Interviewer: The target is CRISPR system Cms protein Csm2, from Chloroflexota.

Target sequence: MSRINLNAIVVQGDAATLVAEAEELGKQLVQQRLSTSQIRNIFGTVRRIEMNWPERPQDEAERQRVTKSQRELLLLKPKMAYQAKRERGRGVGMLTDVLSEAIDLVGKDRTKFQHFVDFFEAILAYHKAHGGN

Starting antibody Fv: VH: QVQLVQSGAEVKKPGASVKVSCKASGYTFILVYVNWVRQATGQGLEWMGWIQLVLGITGYAQKFQGRVTMTRNTSISTAYMELSSLRSEDTAVYYCARREYSSPAYGLYYWGQGTTVTVSS VL: QSVLTQPPSVSAAPGQKVTISCSGSSSNSLGGGVSWYQQLPGTAPKLLIYDNNKRPSGIPDRFSGSKSGTSATLGITGLQTGDEADYYCGTRDPNSPRGKVFGGGTKLTVL

A model of the two together, with the target as the first chain:
């Protein structure tokens, strides 16, 4: 199976690559019978981080929120690995392996974080569009 | 070219509900958020909430929690906003709108023509 | 939902420049980027400025935006009678993912 071009998606913000790779992964997750309930708390955590991550930090308090937000994102990696180990089937692990690798590319860059959020959401949207729960 | 077309004007009595539709046409990105914004006569713009057209997930302004329901029909690219327990102060023009791109930094670039809802006894 | 503060009205003569301010609060520093909308009478709002200072395609460069601290400004030069409209600022709602808040609006009169 070809590796997903995460540099194009997260670092470069290439929308065409995001769409193509998200659709392919979404279809595979339907085949693996991923349920969105299995990753609901992961997605919810990402949405909370998105809400709290300043886009244009202007003072020290906002810069500290960036540092805190990046920390929360990195700590999602071990939580995803643990959940993948406990869930039945390969769908959760397939998704969380990709997301974990994408997280490593984000750093403290709010734009790269937005590309990551868009990719995660697109995967779920294509999963639903192709008949997933 | 993206176009948002809304349903026609509604006249309702207090206590009723209204459901406004917003059909999107033209090119659309998979991550489409349809926002609903209302404007009472002589008043400012008031954001009500959004629905993600494909996933059906929603986010509502606190003021409208419990009274607003946003739904969609993806096969016809249409979003809906239903407001219940109508009062005279809900008389307004209701707009659907969306960003050109997914980033929260973008403003609402595409607007429907507006739907006038009149609540009177 | 919190309202961003704008002056209720401004006026200037044709050909002149006007600025319209938009102030955040302790709960909204405008860190999500500021957008500006023009609403001509009887029409839907039209996006003029997004992300503090960027213009969508088709918006003339006599419309400009800037942000400093928790305050944003829309500048309009070369005023025309057709610019007479209501103007709204908008930004991210800090209490809702991808939510929006708007200013109370400013009526521009071109005399």
């Amino acid at each position: 199976m070809s590796r997903i071009n995460l540099n194009a998606i997260v670092v470069q913000g290439d929308a065409a690559t995001l769409v193509a790779e998200a659709e392919e992964l979404g279809k595979q997750l339907v085949q693996q019978r991923l349920s969105t309930s299995q990753i609901r708390n992961i997605f919810g955590t990402v949405r909370r981080i998105e809400m709290n991550w300043p886009e244009r930090p202007q003072d020290e308090a906002e810069r500290q929120r960036v540092t805190k937000s990046q920390r929360e994102l990195l700590l999602l990696k071990p939580k995803m690995a643990y959940q993948a180990k406990r869930e039945r089937g390969r769908g959760v692990g397939m998704l969380t392996d990709v997301l974990s690798e994408a997280i490593d590319l984000v750093g403290k860059d709010r734009t790269k974080f937005q590309h990551f959020v868009d990719f995660f959401e697109a995967i779920l949207a294509y999963h639903k569009a192709h008949g997933g729960n | 070219q993206v176009q948002l077309v809304q349903s026609g004007a509604e006249v309702k009595k207090p206590g009723a509900s209204v459901k406004v539709s917003c059909k999107a046409s033209g090119y659309t990105f998979i991550l489409v958020y349809v926002n609903w914004v209302r404007q009472a006569t002589g008043q400012g713009l008031e954001w009500m909430g959004w629905i993600q057209l494909v996933l059906g997930i929603t986010g509502y302004a606190q003021k409208f929690q419990g009274r607003v329901t946003m739904t969609r029909n993806t096969s016809i690219s249409t979003a809906y906003m239903e407001l219940s327990s109508l009062r005279s102060e809900d008389t307004a023009v209701y707009y659907c709108a969306r960003r050109e791109y997914s980033s929260p930094a973008y403003g609402l670039y595409y607007w429907g023509q507006g739907t006038t809802v009149t609540v009177s006894s | 939902q919190s309202v961003l503060t704008q002056p209720p009205s401004v006026s200037a003569a044709p050909g002149q420049k006007v600025t319209i301010s938009c102030s955040g609060s302790s709960s909204n520093s405008l860190g999500g980027g500021v957008s500006w909308y023009q609403q001509l009478p009887g029409t839907a709002p039209k996006l003029l400025i997004y992300d503090n200072n960027k213009r969508p395609s088709g918006i003339p460069d006599r419309f400009s935006g800037s942000k400093s601290g928790t305050s944003a400004t829309l500048g309009i030069t070369g005023l025309q009678t057709g610019d007479e409209a209501d103007y709204y600022c908008g930004t991210r709602d800090p209490n809702s993912p991808r939510g929006k808040v708007f200013g109370g609006g400013t009526k521009l009169t071109v005399l």

Designer: All structures and outcomes here are model predictions, untested by experiment.

Interviewer: Numbering each chain sequentially, what does light-chain Arg92 to Leu do?

Designer: Computed binding goes down sharply. In CDR-L3, Arg92 sits near the target's Arg65, another positive charge. Leucine removes that possible repulsion, yet the binder can no longer be placed reliably, so the contacts leave the loss unexplained.

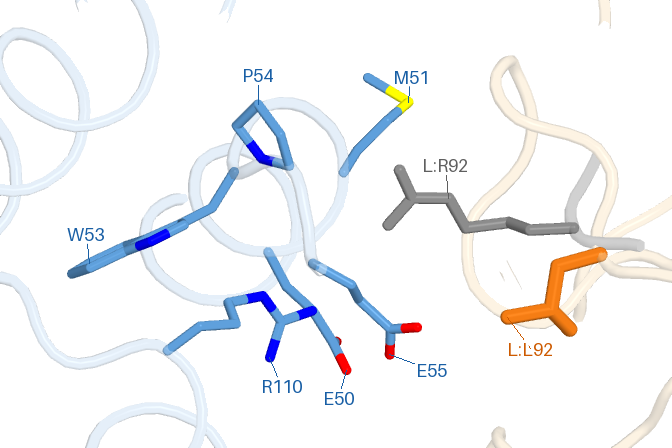
Light-chain Arg92 (gray) to Leu (orange), with target residues in blue, including Met51, Trp53 and Glu55. Each close-up shows one of several predicted models, with close polar atoms joined by dashes; some don't hold up in repeat predictions, and the text doesn't count them.

Interviewer: And light-chain Leu30 to Gly?

Designer: Predicted affinity increases. This CDR-L1 leucine has no stable contact, whereas glycine forms a backbone-to-backbone hydrogen bond with target Trp53. The light-chain Gly32 backbone also bonds to target Glu55, though light-chain Arg98 loses its salt bridge to target Glu121. Glycine's flexibility may let the two loops fit together. This variant becomes the current lead.

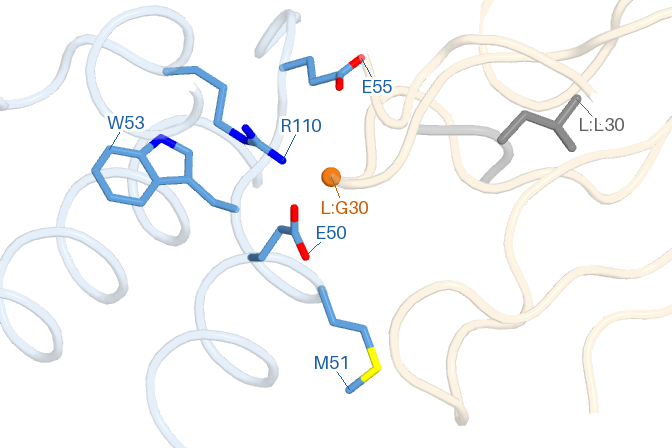
Light-chain Leu30 to Gly, overlaid on the new pose, with target Trp53 and Glu55.

Interviewer: What about heavy-chain Leu31 to His?

Designer: That brings a large predicted loss. The CDR-H1 leucine rests against Glu121 and Ala122 on a target helix, and with histidine no dependable pose emerges. A rigid, polar ring probably fits that surface poorly.

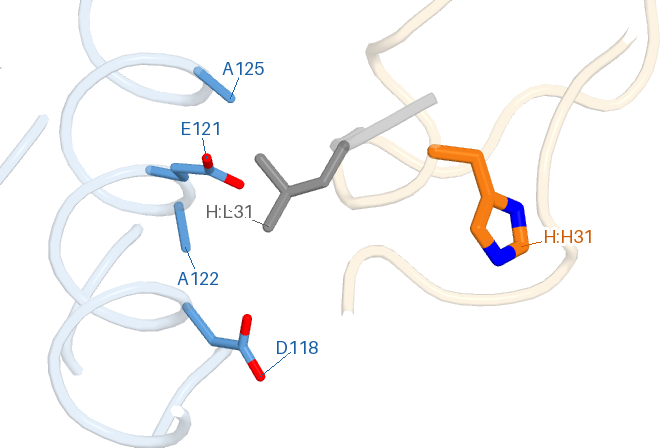
Heavy-chain Leu31 to His, with target Asp118, Glu121 and Ala122.

Interviewer: How does light-chain Ser29 to Arg fare?

Designer: Computed binding is essentially unchanged, so the edit is not kept. Serine in CDR-L1 only grazes the target, while arginine makes a salt bridge to target Asp59, and heavy-chain Pro104 meets target Glu50. The cost of ordering and desolvating a long, charged side chain may cancel the benefit.

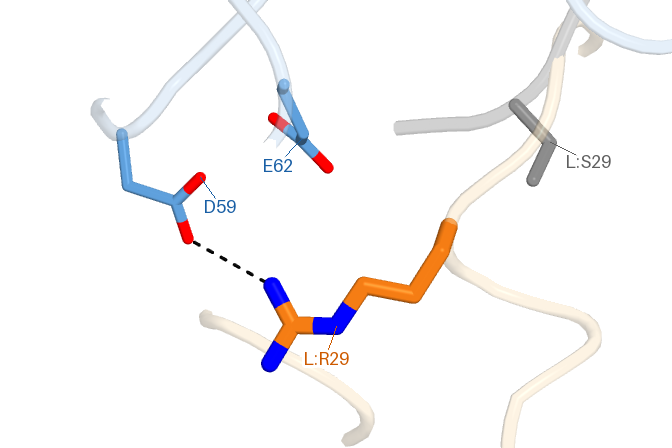
Light-chain Ser29 to Arg, overlaid on the new pose, with target Asp59 and Glu62.

Interviewer: And light-chain Arg92 to Phe?

Designer: Predicted affinity decreases steeply. In the current lead, Arg92 lies against target Met51 and hydrogen-bonds to its backbone. Phenylalanine's ring cannot donate that bond, which may be why the pose becomes uncertain.

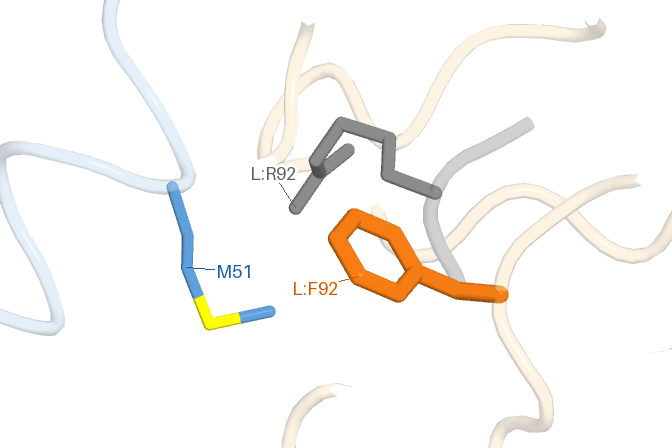
Light-chain Arg92 to Phe, with target Met51.

Interviewer: What happens with light-chain Ser96 to Tyr?

Designer: Computed binding goes down. Both residues merely brush target Met51 from CDR-L3, but heavy-chain Tyr33 loses its hydrogen bond to target Arg47, suggesting an indirect effect.

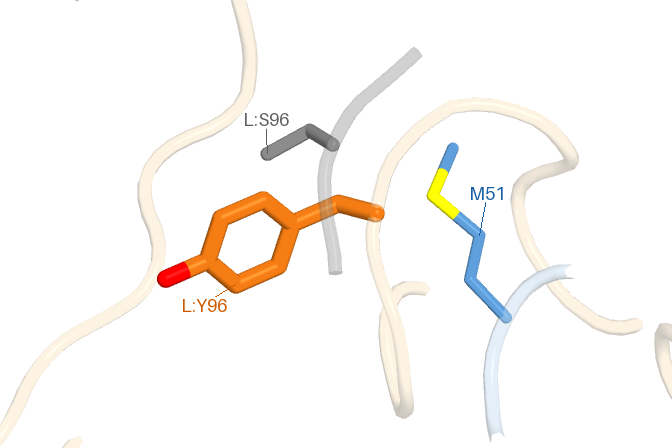
Light-chain Ser96 to Tyr, with target Met51.

Interviewer: And light-chain Ser96 to Gly?

Designer: The predicted loss is large. Contact with target Met51 stays marginal, while target Glu121 loses its hydrogen bond with heavy-chain Gln52 and regains the salt bridge with light-chain Arg98. Since both a larger and a smaller residue fare worse, serine may help set the loop's shape.

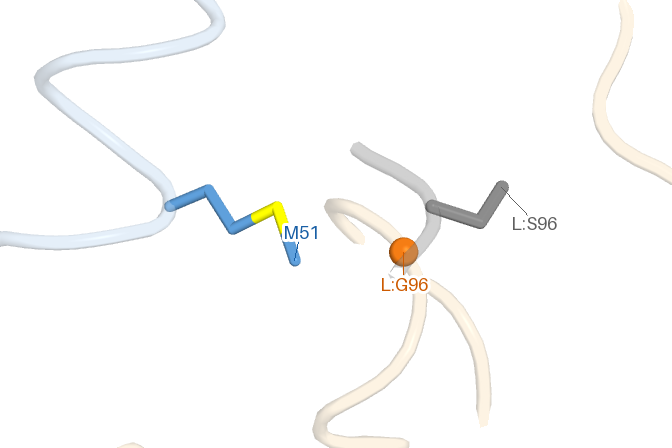
Light-chain Ser96 to Gly, with target Met51.

Interviewer: What does light-chain Gly30 to Ile do?

Designer: Predicted affinity decreases. Like the original leucine, isoleucine finds no lasting contact. The backbone bond to target Trp53 disappears, as does the one from light-chain Gly32 to target Glu55. That supports the idea that bulk here hinders a close backbone approach.

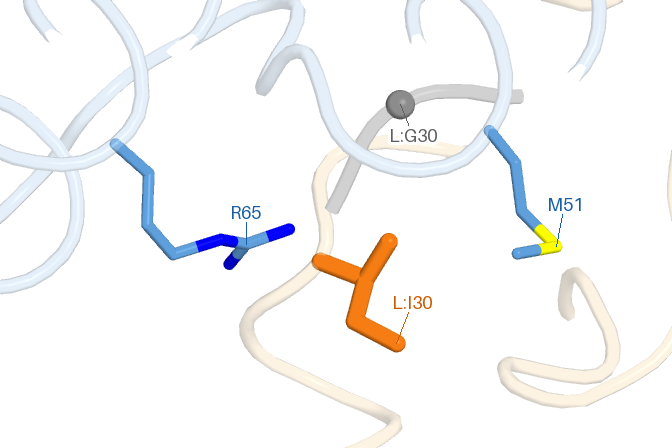
Light-chain Gly30 to Ile, overlaid on the new pose, with target Met51 and Arg65.

Interviewer: How about heavy-chain Tyr33 to Trp?

Designer: It gives a predicted loss. The CDR-H1 tyrosine hydrogen-bonds to target Arg47 and Glu121, whereas tryptophan only skims target Asp118 and Glu121. The binder shifts, and heavy-chain Gln52 loses its bond to Glu121. New links from the heavy-chain Thr58 backbone to Arg47 and from light-chain Arg98 to Glu121 apparently cannot make up for tyrosine's hydroxyl and fit.

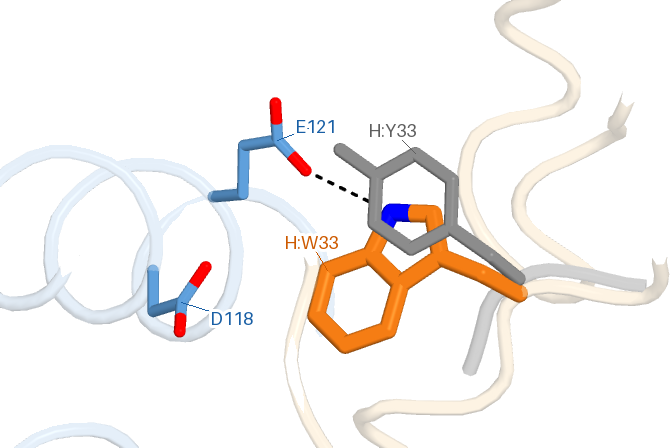
Heavy-chain Tyr33 to Trp, overlaid on the new pose, with target Asp118 and Glu121.

Interviewer: And heavy-chain Leu55 to Gly?

Designer: Computed binding goes far down. This CDR-H2 leucine nestles against target Leu124 and Ala125. Glycine leaves no side chain to cover that hydrophobic patch, a likely reason the model cannot settle on a pose.

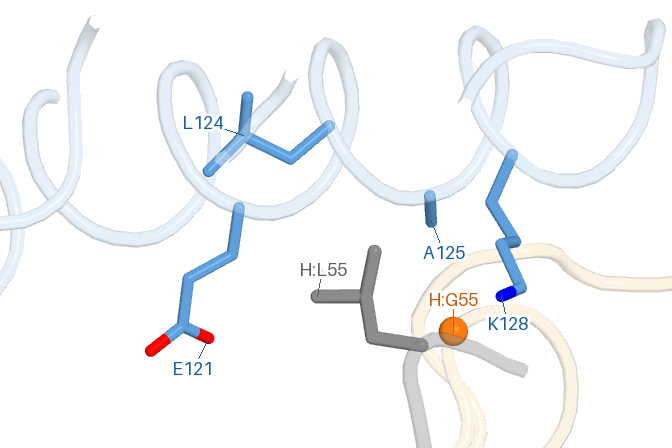
Heavy-chain Leu55 to Gly, with target Leu124 and Ala125.

Interviewer: What comes of light-chain Arg92 to Ile?

Designer: A large predicted loss follows. Isoleucine gives up arginine's hold on target Met51, and the bonds from heavy-chain Gln52 to target Glu121 and from light-chain Gly32 to target Glu55 go too. Leucine, phenylalanine and isoleucine all fare badly, suggesting that this position needs arginine's reach and polar tip.

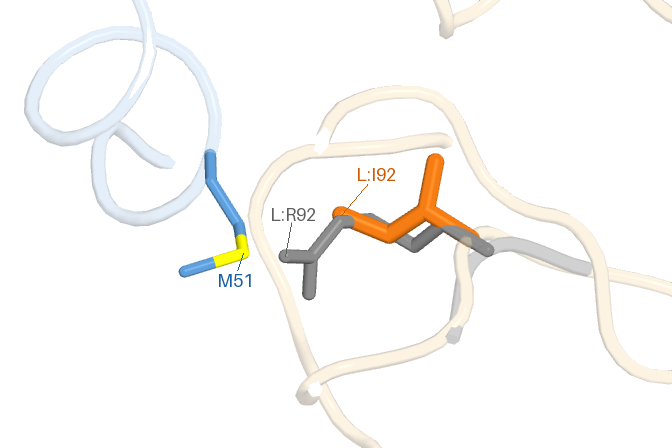
Light-chain Arg92 to Ile, with target Met51.

Interviewer: And heavy-chain Ile30 to Tyr?

Designer: Predicted affinity decreases greatly. From CDR-H1, isoleucine presses against target Ala125 and Tyr126. With tyrosine the binder's placement is unreliable, perhaps because the ring does not fit against the helix.

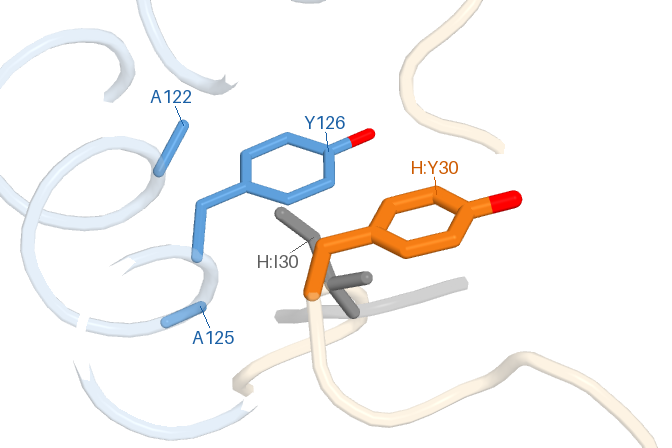
Heavy-chain Ile30 to Tyr, with target Ala122, Ala125 and Tyr126.

Interviewer: What about heavy-chain Ile30 to Pro?

Designer: Computed binding again goes down sharply, with no trustworthy pose. Proline may bend the loop or fall short of target Ala125 and Tyr126. Both replacements suggest that isoleucine's particular shape matters.

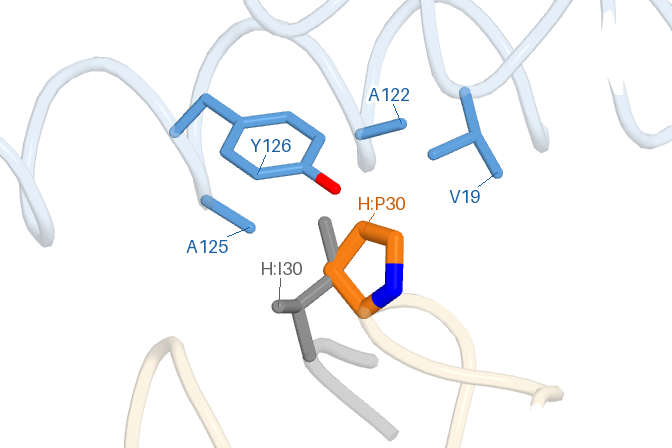
Heavy-chain Ile30 to Pro, with target Val19, Ala125 and Tyr126.

Interviewer: And light-chain Gly32 to Asp?

Designer: This is a predicted gain, and the edit is kept. Glycine in CDR-L1 bonds to target Glu55 through its own backbone, while aspartate lies against Glu55 and hydrogen-bonds to that residue's backbone. Next door, the light-chain Gly31 backbone gains bonds to the backbones of target Glu55 and Arg56, and to target Glu62. These bonds probably outweigh bringing two negative charges together, and light-chain Asp51 is no longer close to Glu55.

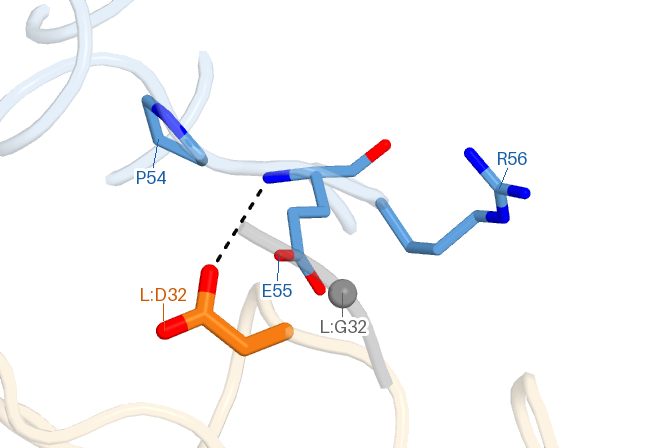
Light-chain Gly32 to Asp, overlaid on the new pose, with target Pro54, Glu55 and Arg56.

Interviewer: Which design is best overall?

Designer: The one carrying light-chain Leu30 to Gly and Gly32 to Asp, with a large predicted gain over the start.

Its sequence: VH: QVQLVQSGAEVKKPGASVKVSCKASGYTFILVYVNWVRQATGQGLEWMGWIQLVLGITGYAQKFQGRVTMTRNTSISTAYMELSSLRSEDTAVYYCARREYSSPAYGLYYWGQGTTVTVSS VL: QSVLTQPPSVSAAPGQKVTISCSGSSSNSGGDGVSWYQQLPGTAPKLLIYDNNKRPSGIPDRFSGSKSGTSATLGITGLQTGDEADYYCGTRDPNSPRGKVFGGGTKLTVL

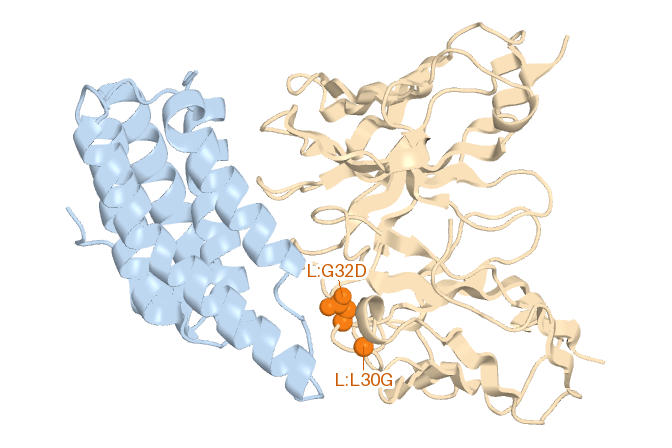
The whole final complex, target pale blue and binder pale orange, with side chains that differ from the start as orange spheres.

Interviewer: What does this target want from a binder?

Designer: Along the target helix from Asp118 to Tyr126, the predictions favor branched hydrophobic side chains at heavy-chain Ile30, Leu31 and Leu55, with heavy-chain Tyr33 and Gln52 hydrogen-bonding to target Glu121. At the target loop from Trp53 to Arg56, they favor backbone hydrogen bonds, supported by light-chain Gly30, Gly31 and Asp32. They also favor keeping light-chain Ser96 and Arg92. In the final design, that arginine bonds to the backbones of target Glu50 and Trp53 and forms a salt bridge with target Glu55.

They disfavor hydrophobic replacements for light-chain Arg92, bulk at light-chain position 30, tryptophan at heavy-chain position 33, and rings or glycine where tried in place of the heavy-chain aliphatic residues. An extra salt bridge does not by itself ensure a predicted gain.